Engineer: Methionine is what stands out at this site: a cluster of them, with a histidine close by, on the copper chaperone PCu(A)C from Deinococcus maricopensis. The binder is a nanobody. Here are the two sequences.

Target: MLAGAAAPAAPVLVSGAFVQATAPGVPDASVYLTLRNKGARALVLTGGSTAAARSVVPMQQMNMSGMTMMHDMTSVTVPAGATVVFRPGGDHLMLKGVRAPLKAGASVNVTLHFKGYAPLKVTLPVKRL
Starting binder: QVQLVESGGGLVQAGGSLRLSCTASGYTGSFNVMAWYRQAPGKERELVAAISSRGSTNYADSVKGRFTISRDNTKNTVSLQMDSLKPEDTAVYYCNAARFSSWRGRPTQFWGQGTQVTVSS

Computed backbone of the complex, before any changes:
Amino acid sequence: MLAGAAAPAAPVLVSGAFVQATAPGVPDASVYLTLRNKGARALVLTGGSTAAARSVVPMQQMNMSGMTMMHDMTSVTVPAGATVVFRPGGDHLMLKGVRAPLKAGASVNVTLHFKGYAPLKVTLPVKRL
Amino acid sequence: QVQLVESGGGLVQAGGSLRLSCTASGYTGSFNVMAWYRQAPGKERELVAAISSRGSTNYADSVKGRFTISRDNTKNTVSLQMDSLKPEDTAVYYCNAARFSSWRGRPTQFWGQGTQVTVSS
């Protein structure tokens, strides 16, 4: 327990981060990135925030009964020393309710929330896939 | 406790129709997937049709064009309309409902007791 001090920085390396440019009429945008937990304890990503959208939600790809579906997750666990990859066609974070179209070449600032740690700011280039 | 109750099975002549229905009780949310499986004697249980809470469907090749799955999310009811029935459709039909769990967790599944469908030639 950290008494009387600001929350510590999460021991995580974020790499390969970007957000997909929005398609016409689509109010959501997928965020892809890699999280490497450099710490000795599990990290719990509870989501994030951004001025660019109403919410930032982890999404897990689920396969069941011959169907591929995306499911909103309340959290993502990254075990000690482990890596979790959010990639096109798989698990990702989603910007829900983007406030303006995201155009390739722009950038979006997102804050990631890890339980018990200071918020982590990440700048996401916008890319067309 | 979640319970799935099937109805609508029975004996029907080839070419006929049956409608199966299944209602889940003891759960107030929507299931992510509801489905019908079937098992004939000496065979493994196989998927017949599935439907997501958003209305996406999947059908076994052997039933495409003859069976239609539908659901009512407010009542947690799933139905299977079976038309152009064939003797090879004879089996015990089981209702299945699943909800997704925590990150990388296995989905929680619930099963009904099964209802017999017999198609005579």

Analyst: Number both straight along the chain as shown; the binder doesn't follow an antibody scheme. Every structure here, and every effect of a sequence change, is inferred by computation from a modelled interface, not measured. In the starting model, the binder's Val33 and Phe100 sit among the target's methionines, Trp103 spans a patch from Gln60 to Asp91, and Arg104 pairs with Asp91.

Engineer: Start with S56Y + Q109E. In CDR2, Ser56 only grazes the target's Met67; in CDR3, Gln109 lies against Met64. In which direction does the mutant push predicted binding?

Analyst: Nowhere; it is predicted to stay put, so the starting binder remains the best design so far. Tyr56 now lies against Met59, while Glu109 has no lasting contact. The pose also shifts, and Asn58 loses its hydrogen bond to the backbone of Ser65. Perhaps the aromatic gain and these losses cancel out.

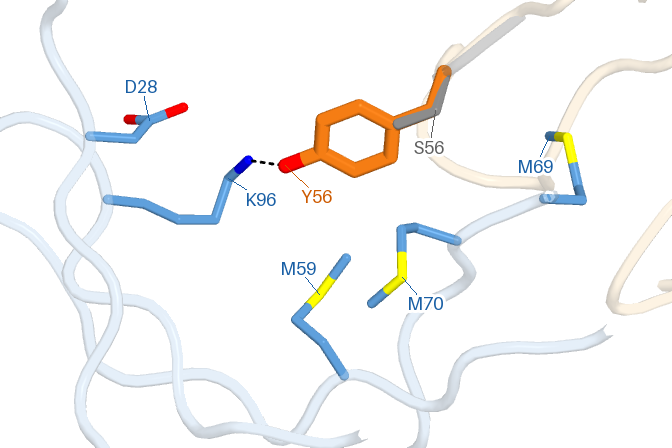
Close-up of S56Y, old side chain gray, new one orange and target residues blue (Asp28, Met59, Met69, Met70 and Lys96), with the old binder laid onto the new pose. In every panel, a dashed line is a polar contact in that particular model; the text counts only contacts that most of the models share.

Engineer: Next, I51T + N58P + G105A, on that same starting binder. Ile51 grazes Met67, Asn58 hydrogen-bonds to the backbone of Ser65 and rests on Gly66 and Met67, and Gly105 touches nothing steadily. Is predicted binding lost?

Analyst: Yes, it is predicted to decline sharply, and the model can't place the mutant reliably, so there are no new contacts to read. One likely factor is that proline lacks the polar side chain Asn58 uses for its hydrogen bond, but the three mutations aren't separated.

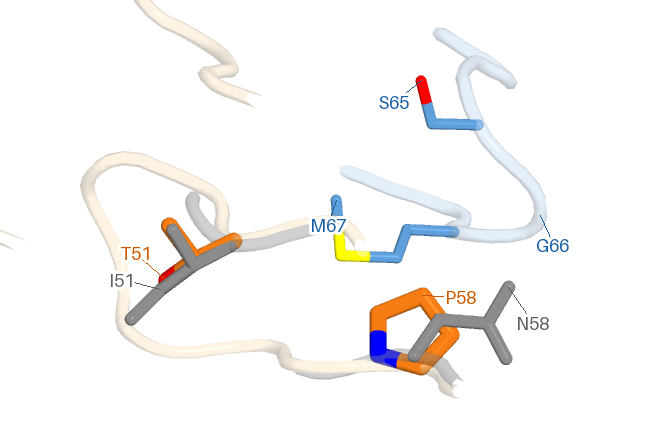
Close-up of N58P and I51T, laid onto the earlier design's pose, with target residues Ser65, Gly66 and Met67.

Engineer: I wonder if you could help me understand the effect of V33I + S56Y on how well the binder recognises the target. Val33, in CDR1, touches Met67 and Met69, and Ser56 still only grazes Met67.

Analyst: Recognition is predicted to improve plainly, and both mutations carry forward. Ile33 reaches Met62, Met64, Met69 and His71, and Tyr56 covers Met59 and Met70. The pose shifts too, and Asn58 now hydrogen-bonds to the backbone of Thr68 instead of Ser65. A larger greasy side chain plausibly suits the methionines, though S56Y came along and the first mutant paired it with something else, so V33I isn't proven to be the cause.

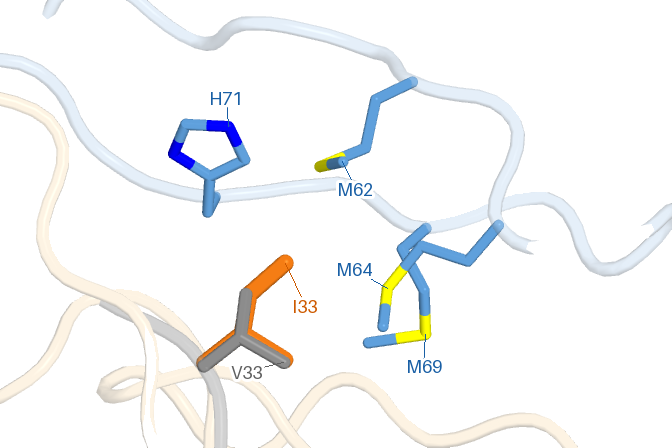
Close-up of V33I, the old binder laid onto the new pose, with target residues Met62, Met64, Met69 and His71.

Engineer: Now N58V + F100K. Asn58 touches Met67 and holds the Thr68 backbone; Phe100, in CDR3, packs against Met62, His71 and Met73. In which direction does that push predicted binding?

Analyst: Downward, by a large predicted margin, with no trustworthy placement for the mutant. Valine can't make the hydrogen bond, and lysine would bring a charge into a mostly greasy pocket. Either could be to blame.

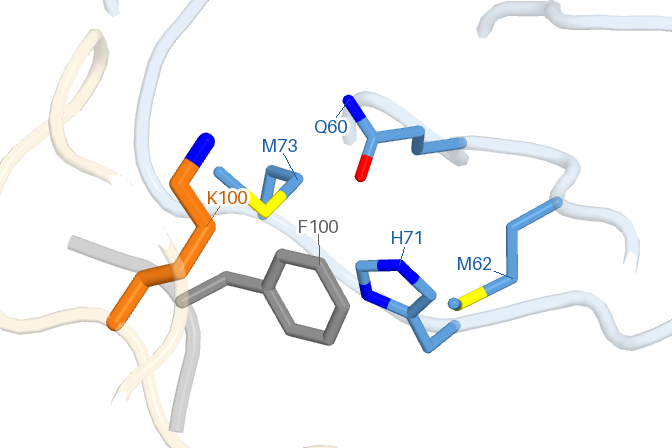
Close-up of F100K, the variant laid onto the earlier design's pose, with target residues Gln60, Met62, His71 and Met73.

Engineer: What if position 100 stays greasy? Take A50S + F100L, where Ala50 rests on Met64 and Met69 and Phe100 has the contacts you just heard. Is predicted binding lost?

Analyst: Yes, it is again predicted to fall a long way, and the complex is again too uncertain to read. Leucine is greasy but not aromatic, so the ring itself may matter; the polar serine at position 50 may also hurt.

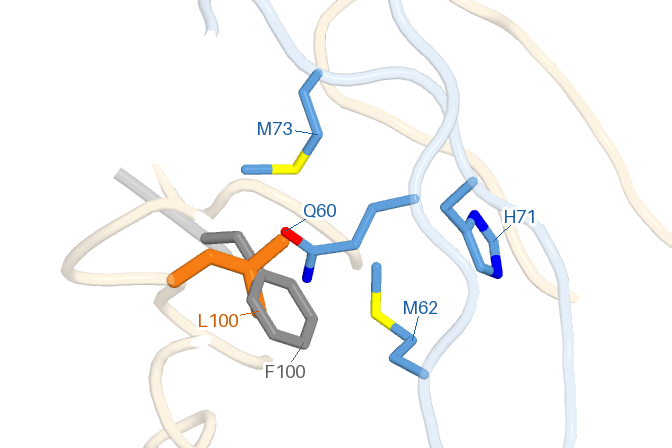
Close-up of F100L with target residues Gln60, Met62, His71 and Met73.

Engineer: I'd like to understand how S30T + R54D + R106K affects recognition. Arg54, in CDR2, lies against Asp72 but close to Lys96, a like charge. Ser30 and Arg106 have no steady contact.

Analyst: Recognition is predicted to improve plainly, and all three mutations carry forward. Asp54 forms a salt bridge with Lys96, while Thr30 and Lys106 still touch nothing steadily. Swapping repulsion from Lys96 for attraction is the likeliest reason, though the mutations weren't tried apart.

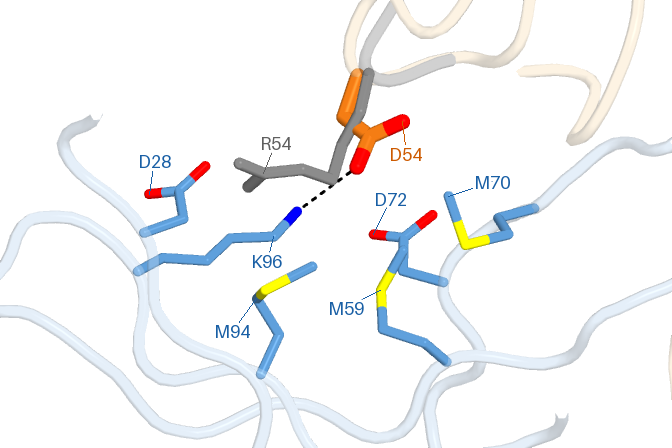
Close-up of R54D with target residues Asp28, Met59, Met70, Asp72, Met94 and Lys96.

Engineer: Then A98L + Q109E. In the best design so far, neither Ala98 nor Gln109, both in CDR3, holds a steady contact. Which way does predicted binding go?

Analyst: Upward, plainly, in the prediction, and both mutations are kept. Leu98 fills in against Met62 and Met64; Glu109 still touches nothing steadily. The extra greasy contact probably helps, but Q109E can't be ruled out as a contributor.

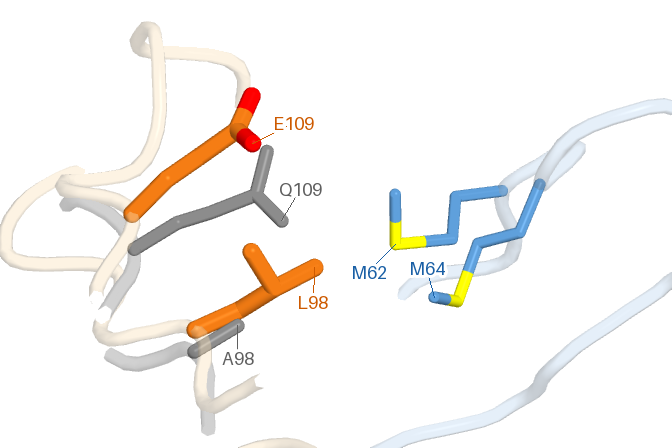
Close-up of A98L and Q109E with target residues Met62 and Met64.

Engineer: N32K + S102G is next. Asn32 packs on His71 and hydrogen-bonds to the backbone of Asp72, and Ser102 brushes Met73. Is predicted binding lost?

Analyst: Yes, it is predicted to decline, so the best design so far stands. Lys32 keeps His71 and gains a salt bridge with Asp72, and Trp103 gains a hydrogen bond to Asp91. But Ser53 loses its hydrogen bond to Asp72, Leu98 leaves Met62, Phe100 leaves Met73, and Gly102 has no steady contact. The new charge pair may not repay those losses.

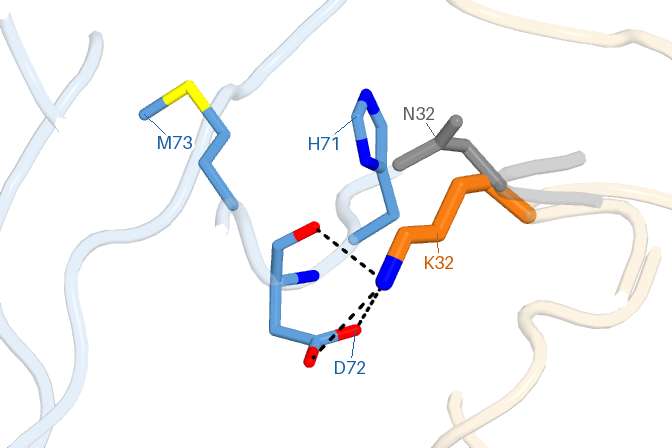
Close-up of N32K with target residues His71, Asp72 and Met73.

Engineer: How does I33L + L98V + F100W affect recognition? Ile33 touches Met62, Met64, Met69 and His71; Leu98 touches Met62 and Met64; Phe100 touches Met62, His71 and Met73.

Analyst: Recognition is predicted to suffer, and nothing is carried over. Leu33 and Trp100 keep every one of those contacts, but Val98 loses both of its own, and Leu47 drops Ser65. Valine is smaller than leucine, which may explain the gap at position 98, though the other two mutations could also contribute.

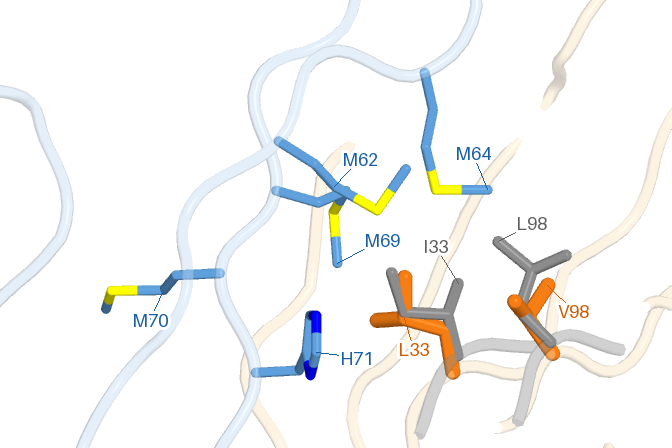
Close-up of I33L and L98V with target residues Met62, Met64, Met69, Met70 and His71.

Engineer: Y56T + N58M, then. Tyr56 packs on Met69 and Met70; Asn58 touches Met67 and hydrogen-bonds to the Thr68 backbone. In which direction is binding predicted to move?

Analyst: Downward in the prediction, so the best design so far is unchanged. Met58 packs on Met64, Met67 and Met69 but gives up the hydrogen bond. Thr56 merely grazes Met69, and Leu98 loses Met64. More greasy contact at position 58 apparently doesn't offset losing the aromatic ring and the hydrogen bond together.

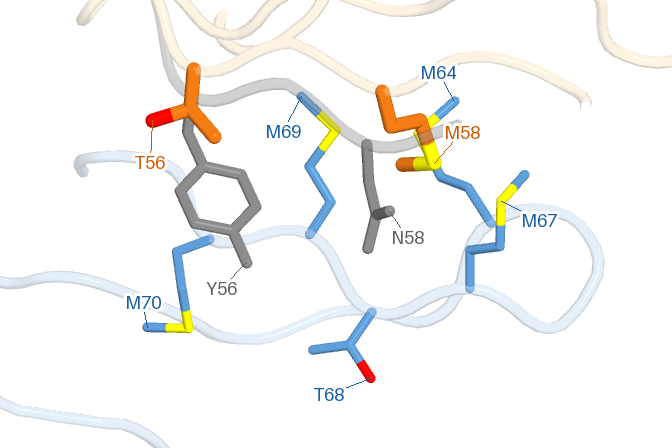
Close-up of N58M and Y56T with target residues Met64, Met67, Thr68, Met69 and Met70.

Engineer: S52I + D54N touches two CDR2 positions. Ser52 hydrogen-bonds to the backbone of Met70 and packs on His71; Asp54 bridges to Lys96, with the like charge of Asp72 nearby. Is predicted binding lost?

Analyst: Yes, with a large predicted drop, and neither mutation is kept. Ile52 still packs on Met70 and His71 but can't hydrogen-bond, and Asn54, which has no charge, only grazes Met59, Asp72 and Lys96. Asn32 also loses His71, and Tyr56 loses Met70. The missing polar and charged links are a likely cause, in unknown proportion.

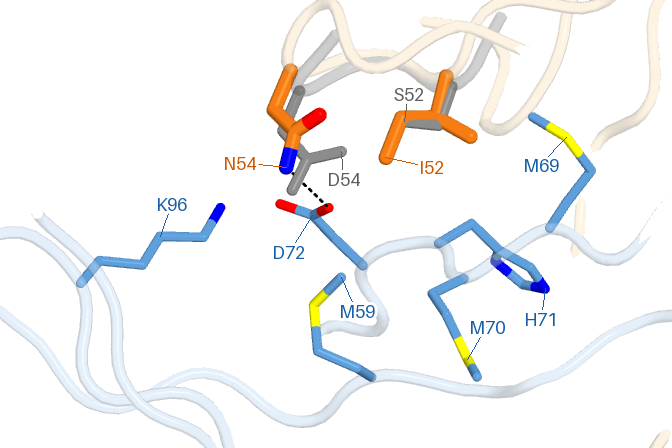
Close-up of S52I and D54N with target residues Met59, Met69, Met70, His71, Asp72 and Lys96.

Engineer: And N32Q + Y59K? Asn32 has His71 and the Asp72 backbone, while Tyr59 just grazes Met67. What happens to recognition?

Analyst: Recognition is predicted to look essentially the same, so the best design so far stays. Gln32 keeps His71 but loses the hydrogen bond, and Lys59 grazes Met67 just as tyrosine did. That hydrogen bond may count for little, unless Y59K compensates for it.

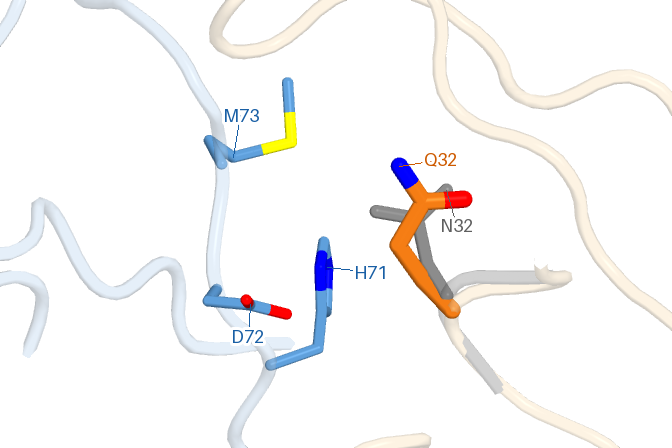
Close-up of N32Q with target residues His71, Asp72 and Met73.

Engineer: D54R + S102G puts arginine back at position 54, where aspartate bridges to Lys96 near Asp72. Ser102 brushes Met73. Which way is binding predicted to go?

Analyst: Downward, so aspartate stays. Arg54 packs on Asp72 and forms a salt bridge with it, but the bridge to Lys96 is gone; Gly102 brushes Met73 as before. Putting a positive charge back near Lys96 is a plausible cost, though S102G may share the blame.

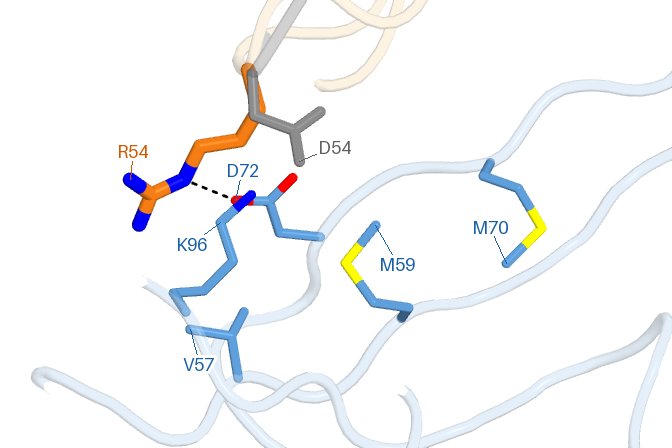
Close-up of D54R with target residues Val57, Met59, Met70, Asp72 and Lys96.

Engineer: I51W + R104E reverses a charge. Arg104 packs on Gln60, makes a backbone hydrogen bond to it, hydrogen-bonds through its side chain to the backbone of Gln61, and bridges to Asp91. Ile51 grazes Met69. Is predicted binding lost?

Analyst: Yes, the prediction is a decline, and neither mutation is kept. Glu104 just grazes Thr77. Trp103 picks up a backbone hydrogen bond to Gln60, Ile33 loses Met69, and Trp51 touches no more than isoleucine did. Glutamate would probably be repelled by Asp91.

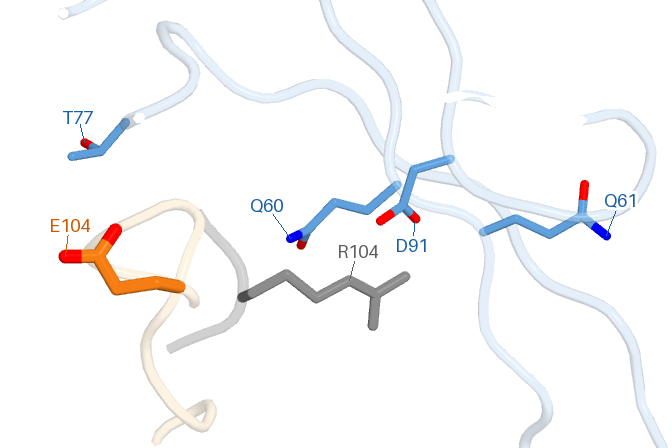
Close-up of R104E with target residues Gln60, Gln61, Thr77 and Asp91.

Engineer: Help me with D54S + Y56F + Y59L. Asp54 bridges to Lys96, Tyr56 packs on Met69 and Met70, and Tyr59 grazes Met67. Does recognition change?

Analyst: It is predicted to stay essentially the same, so the best design so far is kept. Phe56 holds both methionines, which suggests the ring matters more than the hydroxyl. Ser54 only grazes Asp72 and Lys96, Ser53 loses its hydrogen bond to Asp72, and Leu59 still grazes Met67. The contacts don't show what makes up for the lost salt bridge.

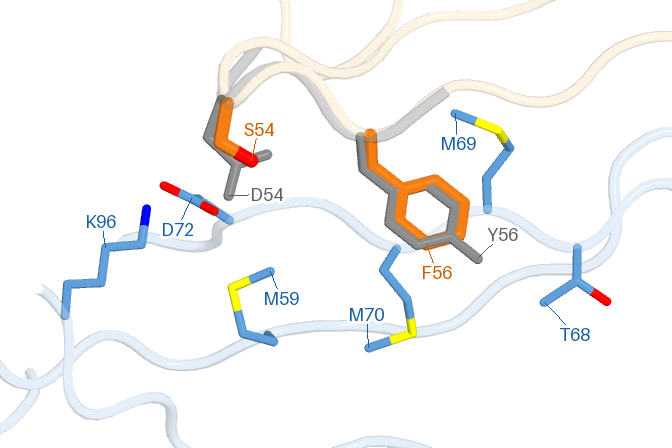
Close-up of Y56F and D54S with target residues Met59, Thr68, Met69, Met70, Asp72 and Lys96.

Engineer: I33N + R104L hits two busy positions: Ile33 against Met62, Met64, Met69 and His71, and Arg104 with its links to Gln60, Gln61 and Asp91. In which direction is binding predicted to go?

Analyst: Downward, and far, with no dependable placement of the mutant. Asparagine is a polar swap among methionines, and leucine can't pair with Asp91. Either loss could be serious; the mutant doesn't say which dominates.

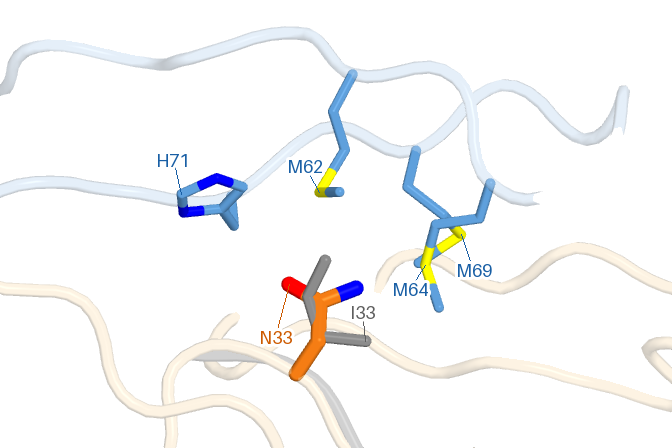
Close-up of I33N, the variant laid onto the earlier design's pose, with target residues Met62, Met64, Met69 and His71.

Engineer: So which design finishes ahead?

Analyst: The one carrying S30T + V33I + R54D + S56Y + A98L + R106K + Q109E. It is predicted to be far better than the starting binder, with a confidently modelled interface. Whether it really binds is unknown.

Final binder: QVQLVESGGGLVQAGGSLRLSCTASGYTGTFNIMAWYRQAPGKERELVAAISSDGYTNYADSVKGRFTISRDNTKNTVSLQMDSLKPEDTAVYYCNALRFSSWRGKPTEFWGQGTQVTVSS

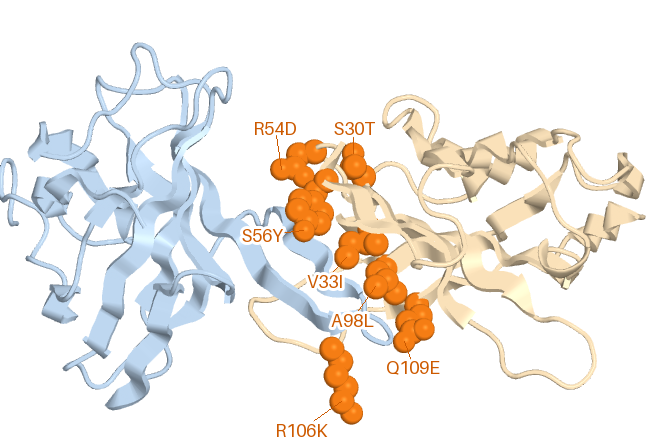
The whole final complex, target pale blue and binder pale orange, with the side chains that differ from the start as orange spheres.

Engineer: What does this target want from a binder?

Analyst: The predictions favor a greasy centre with polar and charged anchors around it. Against the methionines and His71, they favor isoleucine at position 33, leucine at 98 and phenylalanine at 100. Asparagine at 33, and lysine or leucine at 100, appear only in mutants that fall far; tryptophan at 100 keeps its contacts, but in a losing trio. Position 56 favors an aromatic ring, tyrosine or phenylalanine, over threonine.

Engineer: And the anchors?

Analyst: Keep Asn58, since proline, valine and methionine there all came with losses, and Ser52, whose one replacement came with a large one. Keep Arg104 facing Asp91, and avoid glutamate or leucine there. At 54, aspartate facing Lys96 is the favored choice over arginine or asparagine, though serine held level in company. Position 32 seems to tolerate glutamine; lysine there is doubtful. Trp103 has broad contacts but was never changed, so its importance is only inferred. Most mutations were tested together, so treat each preference as a lead to test alone.